Designing an antibody Fv against a high-potential iron-sulfur protein

The starting design was an antibody Fv, set against a high-potential iron-sulfur protein from Pseudomonadota with its heavy chain (HC) and light chain (LC) both in contact. Every structure and binding outcome here was computed, and none was measured.

Target: MKPSRRIWLKNVAAGLAAAPWLARSAFAQAKASKEAMKYQDQPKDGQRCDTCTQFDPGAKPGAQGTCKVVDGPISPSGWCIAYVKKS

Starting design: VH: EVQLQQSGTVLARPGASVKMSCEASGYTFTHHYMHWVKQRPGQGLEWIGAIDLSDGDTSYIQKFKGKAKLTAVTSTTSVYMELSSLTNEDSAVYYCTLTQGYNALAYWGQGTLVTVSA VL: EIVLTQSPVTLSVTPGDSVSLSCRASRDIQILLHWFQQTSHESPRLLIKYASILESGIPSRFSGSGSGTDFTLSINSVETEDFGMYFCQQNYRKLSTFGGGTKLEIK

In silico complex, binder last:
Amino acid sequence: MKPSRRIWLKNVAAGLAAAPWLARSAFAQAKASKEAMKYQDQPKDGQRCDTCTQFDPGAKPGAQGTCKVVDGPISPSGWCIAYVKKS
Amino acid sequence: EVQLQQSGTVLARPGASVKMSCEASGYTFTHHYMHWVKQRPGQGLEWIGAIDLSDGDTSYIQKFKGKAKLTAVTSTTSVYMELSSLTNEDSAVYYCTLTQGYNALAYWGQGTLVTVSA
Amino acid sequence: EIVLTQSPVTLSVTPGDSVSLSCRASRDIQILLHWFQQTSHESPRLLIKYASILESGIPSRFSGSGSGTDFTLSINSVETEDFGMYFCQQNYRKLSTFGGGTKLEIK
Repeated sequence: MKPSRRIWLKNVAAGLAAAPWLARSAFAQAKASKEAMKYQDQPKDGQRCDTCTQFDPGAKPGAQGTCKVVDGPISPSGWCIAYVKKS
Repeated sequence: EVQLQQSGTVLARPGASVKMSCEASGYTFTHHYMHWVKQRPGQGLEWIGAIDLSDGDTSYIQKFKGKAKLTAVTSTTSVYMELSSLTNEDSAVYYCTLTQGYNALAYWGQGTLVTVSA
Repeated sequence: EIVLTQSPVTLSVTPGDSVSLSCRASRDIQILLHWFQQTSHESPRLLIKYASILESGIPSRFSGSGSGTDFTLSINSVETEDFGMYFCQQNYRKLSTFGGGTKLEIK
């Protein structure tokens, strides 16, 4: 078996602040491209990334965040085919 | 490393209920789902449902509504599935599988064998 | 609920052969289709996600293709550890289903 994903994901040079240590156990499942997932920067049928379970917000309100499924910067007003409404 | 440990083999009589557990380690519960999958001996896989570990919201395939009940205890990293009104058709291995977001089923427990017999 | 139909039910091959397994969806699921391997009494293992993305740690002889309703898992030069069951699974929205499976067996 290859070395643990947790081990090789660790940034040896990163002086990470004591961010909630929770982030270092959340190694990624590999993501799909925006094109493959039909990502768009606008909502679709009232669905938008900031109401999606997949979305992690950026540092400021309205800023681009990330998605657990789709690669790259994600607009909070965007959408893709992997949309799942947050409860 | 994400590890899912499931509870041990259950022997049960028809009409009874069983509650089995799945415990996740090395993991955070902020935006994760636990999915449950049934496999009868020599048969394929059946998705039962999933529970959102952030708020306890559940989704079930129609066949399992009223049969399976998913609950979670966020403070202890444990998820439970209860099967009620057991019949021989419920004899199977039951897997838990954890996803980051609603995603591909990458992390699987070892399965819990349930045998229902008189 | 979305039905996934896998074919063939059984595929008998010799190590070194290249094979293709089919999965067809009852409606357009775009690329929200994933492939799993299950060998002998073990938990299923994710091979391919979103139709064509190889999961980390999976050998490159596995590949996936397709979109919409027709999907294919390909194995170039089957190895002895590849024999077992293969399942497709869709997660379009919140309700998931599996296909009935294809058994890959040694001839």

Numbering runs sequentially along each chain, not by an antibody scheme. HC CDR3 lay along a target loop, packing on Phe27 and hydrogen-bonding to Gln29, and also reached target Gln54 and Lys68. The LC met target Ala30, Met37, Val69, Ile81 and Val84. Each step edited the incumbent, the best design so far.

Step 1 put lysine in place of HC Tyr102, a CDR3 residue whose backbone hydrogen-bonded to target Gln54. In terms of predicted binding, this was a step backward from the incumbent. The variant could not be placed reliably. Lysine keeps the same backbone, so perhaps the ring had helped position the loop.

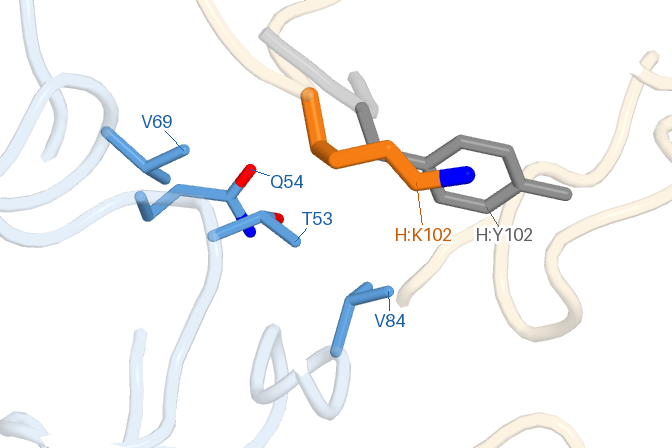
Lysine in place of HC Tyr102 near target Gln54 and Val84, with the old side chain gray, the new one orange and target residues blue. Here and below, any dashes link polar atoms that lie close in one sampled model; the text follows the consensus of the predictions, so the two can differ.

Step 2 put aspartate in place of HC Asn103, which packed on target Gln29. In LC CDR3, it put proline in place of Arg93, which had no lasting contact, and leucine in place of Lys94, which rested on target Val84. My read of the prediction was probably no real difference, and the incumbent stayed. The Fv shifted, Asp103 only grazed the target, and neither LC replacement engaged it. New LC packing on target Ala30 and Ala36 may have compensated.

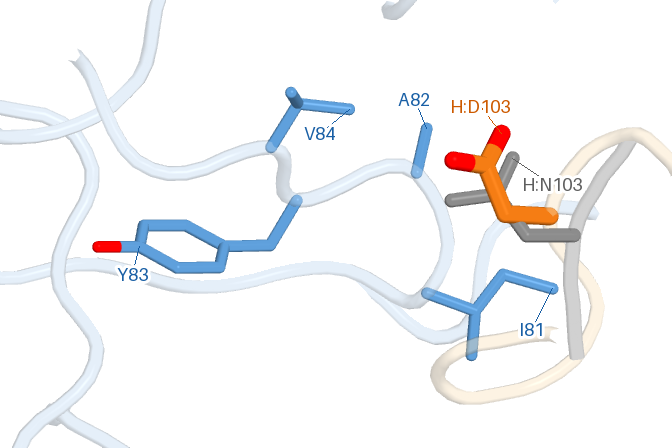
Aspartate in place of HC Asn103, overlaid near target Ile81, Ala82 and Val84.

Step 3 put glutamine in place of HC Tyr107, which packed on target Phe27, and glutamate in place of LC Ile31, a CDR1 residue brushing target Ala36, Met37 and Ile81. My guess from the model was that the pair strengthened binding, and it became the incumbent. In an adjusted pose, Gln107 still met Phe27, while Glu31 formed a salt bridge with target Lys38 and packed on Ile81. Charge pairing was a plausible reason, though this step could not separate the edits.

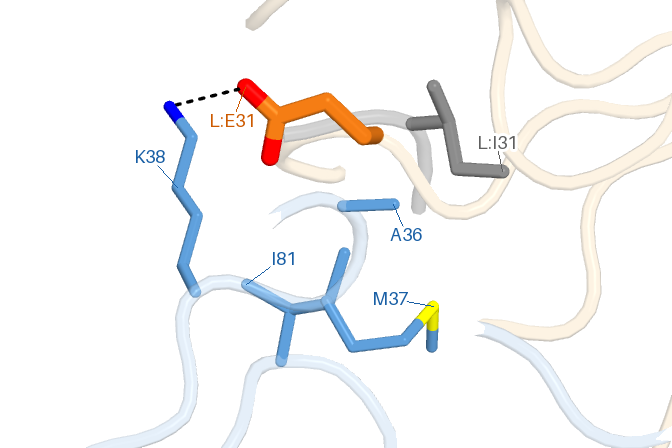
Glutamate in place of LC Ile31, beside target Lys38 and Ile81.

Step 4 put leucine in place of HC Tyr27, in CDR1, which lay against target Phe27. For predicted binding, this was neither a gain nor a loss, so the tyrosine stayed. The pose moved, but leucine packed on the same ring, suggesting that a nonaromatic hydrophobe could do the job.

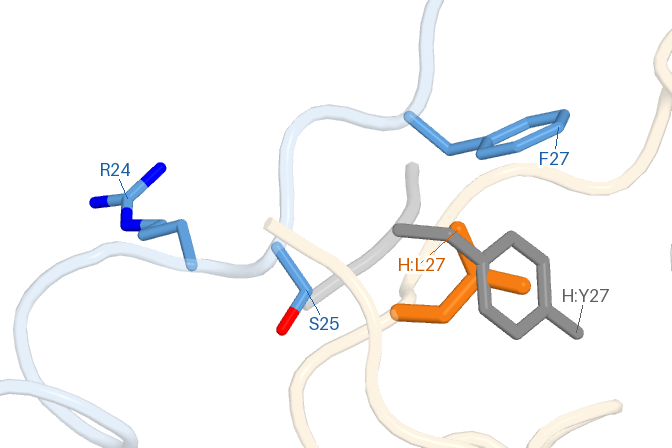
Leucine in place of HC Tyr27, overlaid near target Ser25 and Phe27.

Step 5 put methionine in place of LC Gln30, a CDR1 residue resting on target Ile81. I read the prediction as a probable gain in affinity, and this became the incumbent. The Fv shifted, and methionine kept the same partner. A flexible, nonpolar side chain presumably suited isoleucine better than a polar amide had.

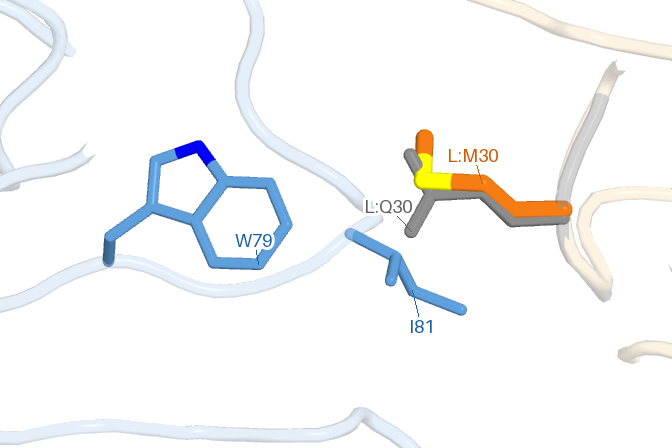
Methionine in place of LC Gln30, overlaid near target Trp79 and Ile81.

Step 6 put arginine in place of HC Tyr33, which skimmed target Thr53, and threonine in place of HC Asp57, which hydrogen-bonded to target Ser87. It also put arginine in place of LC Tyr50, which covered target Met37 and Val69. Going by the model, my guess was that these weakened binding greatly, and they were dropped. No dependable pose emerged. Added positive charge may have suited this lysine-rich, partly hydrophobic surface poorly, but no single edit could be blamed.

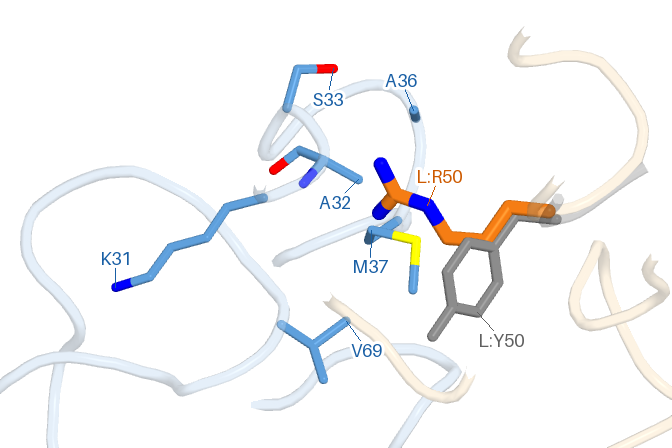
Arginine in place of LC Tyr50, laid onto the earlier pose near target Met37 and Val69.

Step 7 put glutamine in place of HC Asn103, on target Gln29, and leucine in place of HC Gln107, on target Phe27. It also put phenylalanine in place of LC Lys49, a framework residue hydrogen-bonded to the backbone of target Ala30. In predicted binding, the set fell behind the incumbent. The pose changed, Leu107 stayed on Phe27, and Gln103 added contacts with target Val69 and the Lys68 backbone. Phe49 could not donate a hydrogen bond, a loss that may have outweighed those additions.

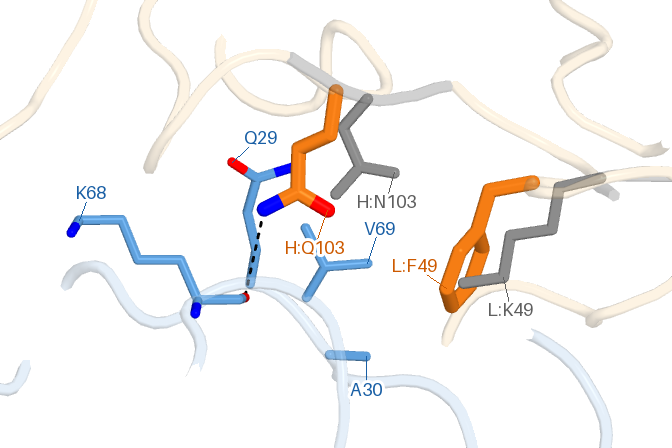
Glutamine in place of HC Asn103 and phenylalanine in place of LC Lys49, near target Gln29, Ala30 and Lys68.

Step 8 put arginine in place of HC Gly26, which had no lasting contact, and valine in place of HC Thr99, which grazed target Phe27 and Gln29. It added tryptophan in place of LC Leu32, which packed on target Ile81 and Ala82. My read of the computed result was a probable large loss in affinity, so the incumbent stood. The model found no convincing placement. Tryptophan may have crowded the interface, although either HC edit could have disturbed its loop.

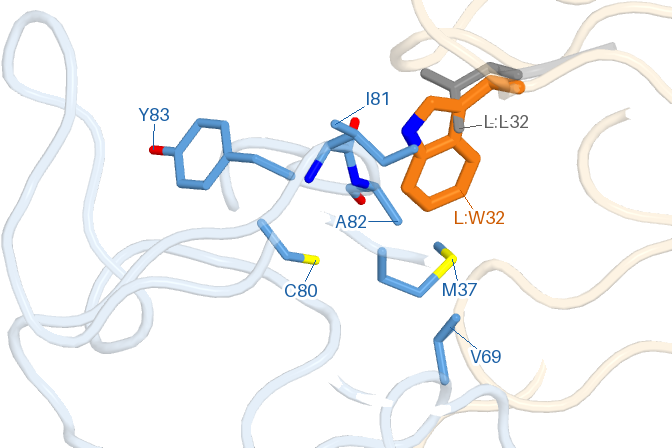
Tryptophan in place of LC Leu32, laid onto the earlier pose near target Ile81 and Ala82.

Step 9 put isoleucine in place of LC Glu31, the partner of target Lys38, restoring the starting residue. My guess from the prediction was that this weakened binding sharply, and glutamate stayed. Isoleucine packed on target Ile81, but the salt bridge was gone, and the displaced Fv lost packing on target Phe27 and Ala82. This lone edit isolated the value of Glu31, whose charge pair probably helped hold the whole pose.

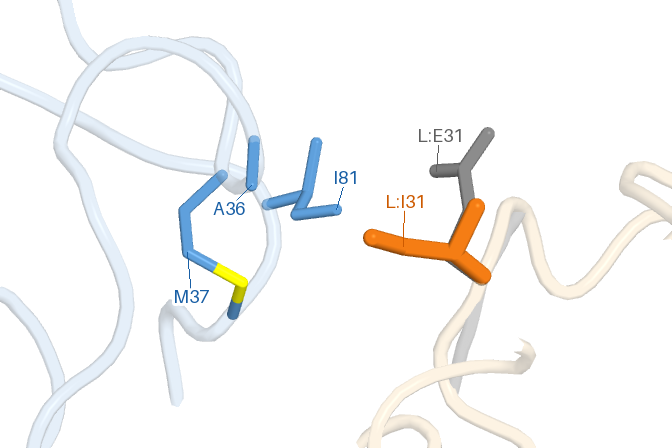
Isoleucine in place of LC Glu31, overlaid near target Ala36, Met37 and Ile81.

Step 10 put tryptophan in place of HC Leu98, which packed on target Phe27, and glutamate in place of HC Asn103, which packed on target Gln29. In terms of modelled binding, this was a long way behind the incumbent. Trp98 met Gln29 instead, and Glu103 merely brushed target Lys68 and Val69. As the Fv moved, HC Tyr27 and His32 also lost their packing on Phe27, so the pair seemed to have broken up the cluster around that ring.

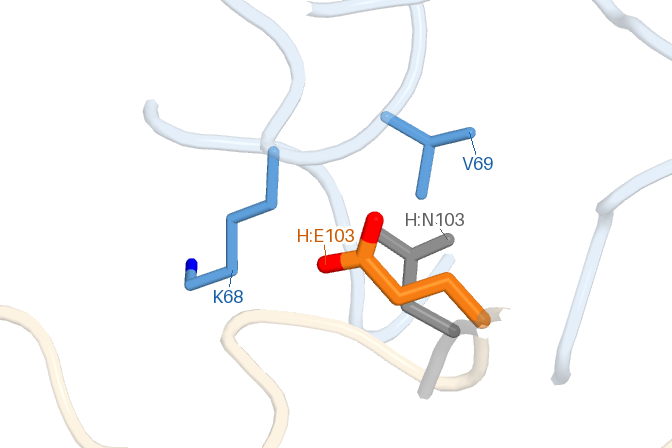
Glutamate in place of HC Asn103, overlaid near target Lys68 and Val69.

Step 11 put leucine in place of HC Tyr27, which touched target Ala26 and Phe27, and tyrosine in place of HC Gln100, which packed on target Ala28 and hydrogen-bonded to Gln29. It also put arginine in place of LC Lys49, bonded to the target Ala30 backbone. My read was a probable gain in predicted affinity, and all three entered the incumbent. Tyr100 spanned target Phe27, Ala28, Gln29 and Lys68, keeping its backbone bond to Gln29. Leu27 stayed on Phe27, Arg49 kept the Ala30 bond, and HC Asp52 and Ser54 engaged target Lys86. The broad tyrosine ring may have helped, but it was never tested alone.

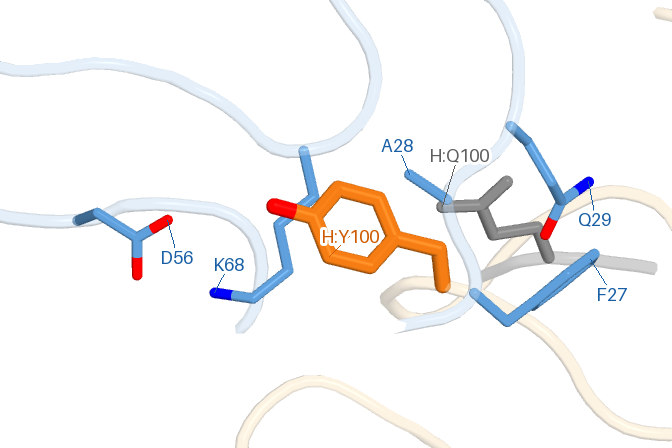
Tyrosine in place of HC Gln100, among target Phe27, Ala28, Gln29 and Lys68.

Step 12 put valine in place of LC Met30, on target Ile81, and tyrosine in place of LC Glu31, paired with target Lys38. I guessed from the model that these weakened binding severely, and neither was kept. No trustworthy pose remained. Removing the acid echoed step 9, though the shorter valine may also have mattered.

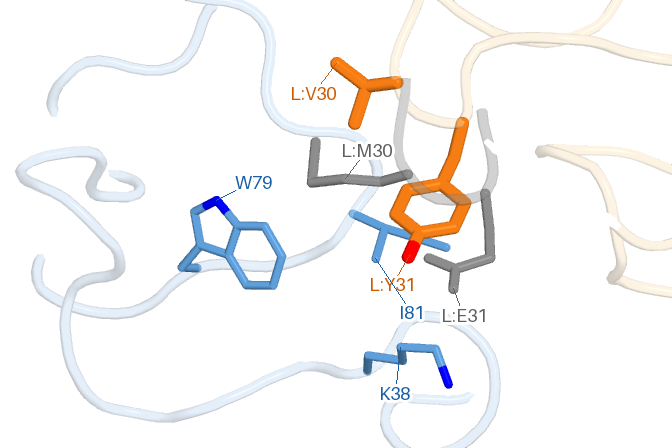
Valine in place of LC Met30 and tyrosine in place of LC Glu31, near target Lys38 and Ile81.

Step 13 put asparagine in place of HC Gly101, which skimmed target Gln54 and Lys68, and isoleucine in place of LC Glu31, the partner of target Lys38. It added arginine in place of LC Lys94, which packed on target Val84 and hydrogen-bonded to Ser87 and the Lys85 backbone. For predicted binding, this was a large step backward, and the incumbent held. The placement was again uncertain. Losing Glu31 might have been enough, so little could be said about the other edits.

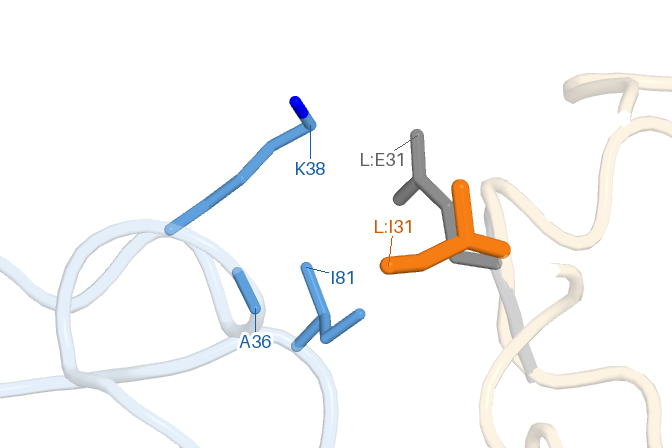
Isoleucine in place of LC Glu31, laid onto the earlier pose near target Lys38 and Ile81.

Step 14 put serine in place of HC Asn103, on target Gln29, and glutamine in place of LC Arg49, bonded to the target Ala30 backbone. I read the model as showing a probable steep loss in affinity, so both were discarded. Serine hydrogen-bonded to Gln29, but glutamine hardly reached Ala30. The Fv shifted, losing hydrogen bonds to target Thr53 and the Phe27 backbone. Position 49 may have needed a long, basic donor.

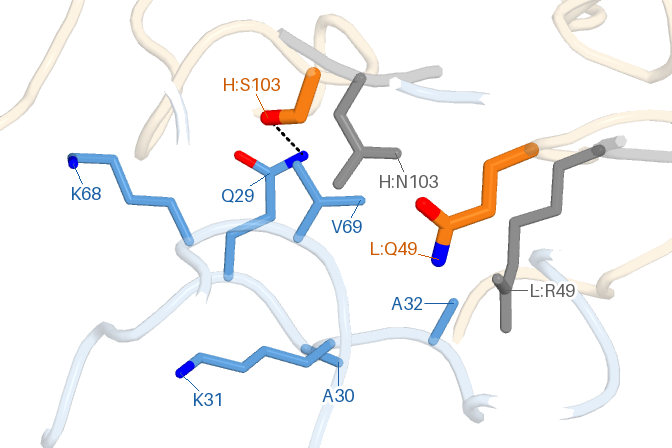
Serine in place of HC Asn103 and glutamine in place of LC Arg49, near target Gln29 and Ala30.

Step 15 put glutamine in place of HC Gly26, which grazed target Leu22 and Ser25, and glutamate in place of HC Asp55, salt-bridged to target Lys86. It also put serine in place of LC Arg49, bonded to target Ala30. My guess from the prediction was that these weakened binding, and the incumbent remained. Gln26 only brushed target Ala23, while Glu55 and Ser49 lost their partners. In the altered pose, HC Asp52 and Ser54 also released Lys86, so keeping the charge had apparently not preserved the geometry.

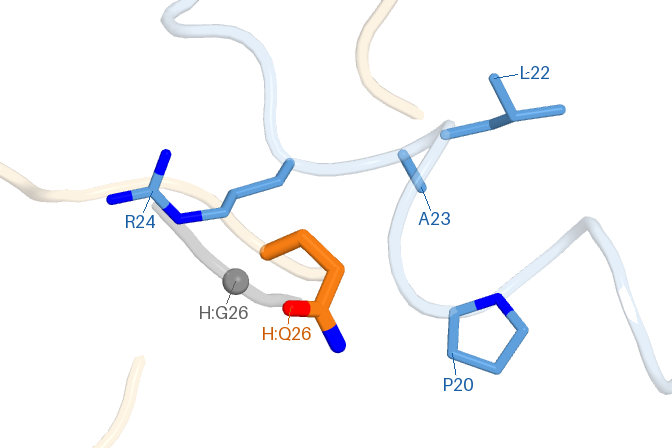
Glutamine in place of HC Gly26, near target Leu22 and Ala23.

The best design overall came from step 11, with a confidently modelled interface and far better predicted binding than the start. It carried HC Leu27, Tyr100 and Gln107, and LC Met30, Glu31 and Arg49.

Final design: VH: EVQLQQSGTVLARPGASVKMSCEASGLTFTHHYMHWVKQRPGQGLEWIGAIDLSDGDTSYIQKFKGKAKLTAVTSTTSVYMELSSLTNEDSAVYYCTLTYGYNALAQWGQGTLVTVSA VL: EIVLTQSPVTLSVTPGDSVSLSCRASRDIMELLHWFQQTSHESPRLLIRYASILESGIPSRFSGSGSGTDFTLSINSVETEDFGMYFCQQNYRKLSTFGGGTKLEIK

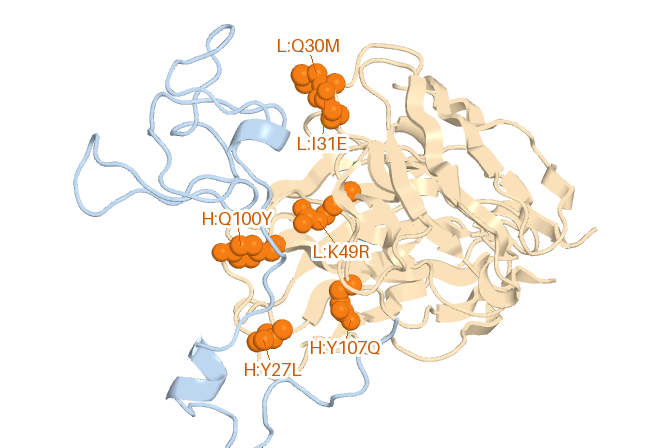
The whole final complex, with the target pale blue, the binder pale orange and side chains that differ from the start as orange spheres.

So what did this target want? The predictions most clearly favored glutamate at LC 31, facing target Lys38, and nonpolar methionine at LC 30, against target Ile81. They also favored keeping tyrosine at HC 102. With less certainty, because edits came in groups, they favored packing target Phe27 with HC Leu98, Tyr100 and either leucine or tyrosine at HC 27. The same caution applied to lysine or arginine at LC 49 for the target Ala30 backbone, LC Tyr50 over target Met37 and Val69, and HC Asp52 and Asp55 around target Lys86. Above all, the predictions argued against removing the acid at LC 31. More tentatively, they argued against tryptophan at HC 98 or LC 32, arginine at HC 33 or LC 50, and neutral residues at LC 49.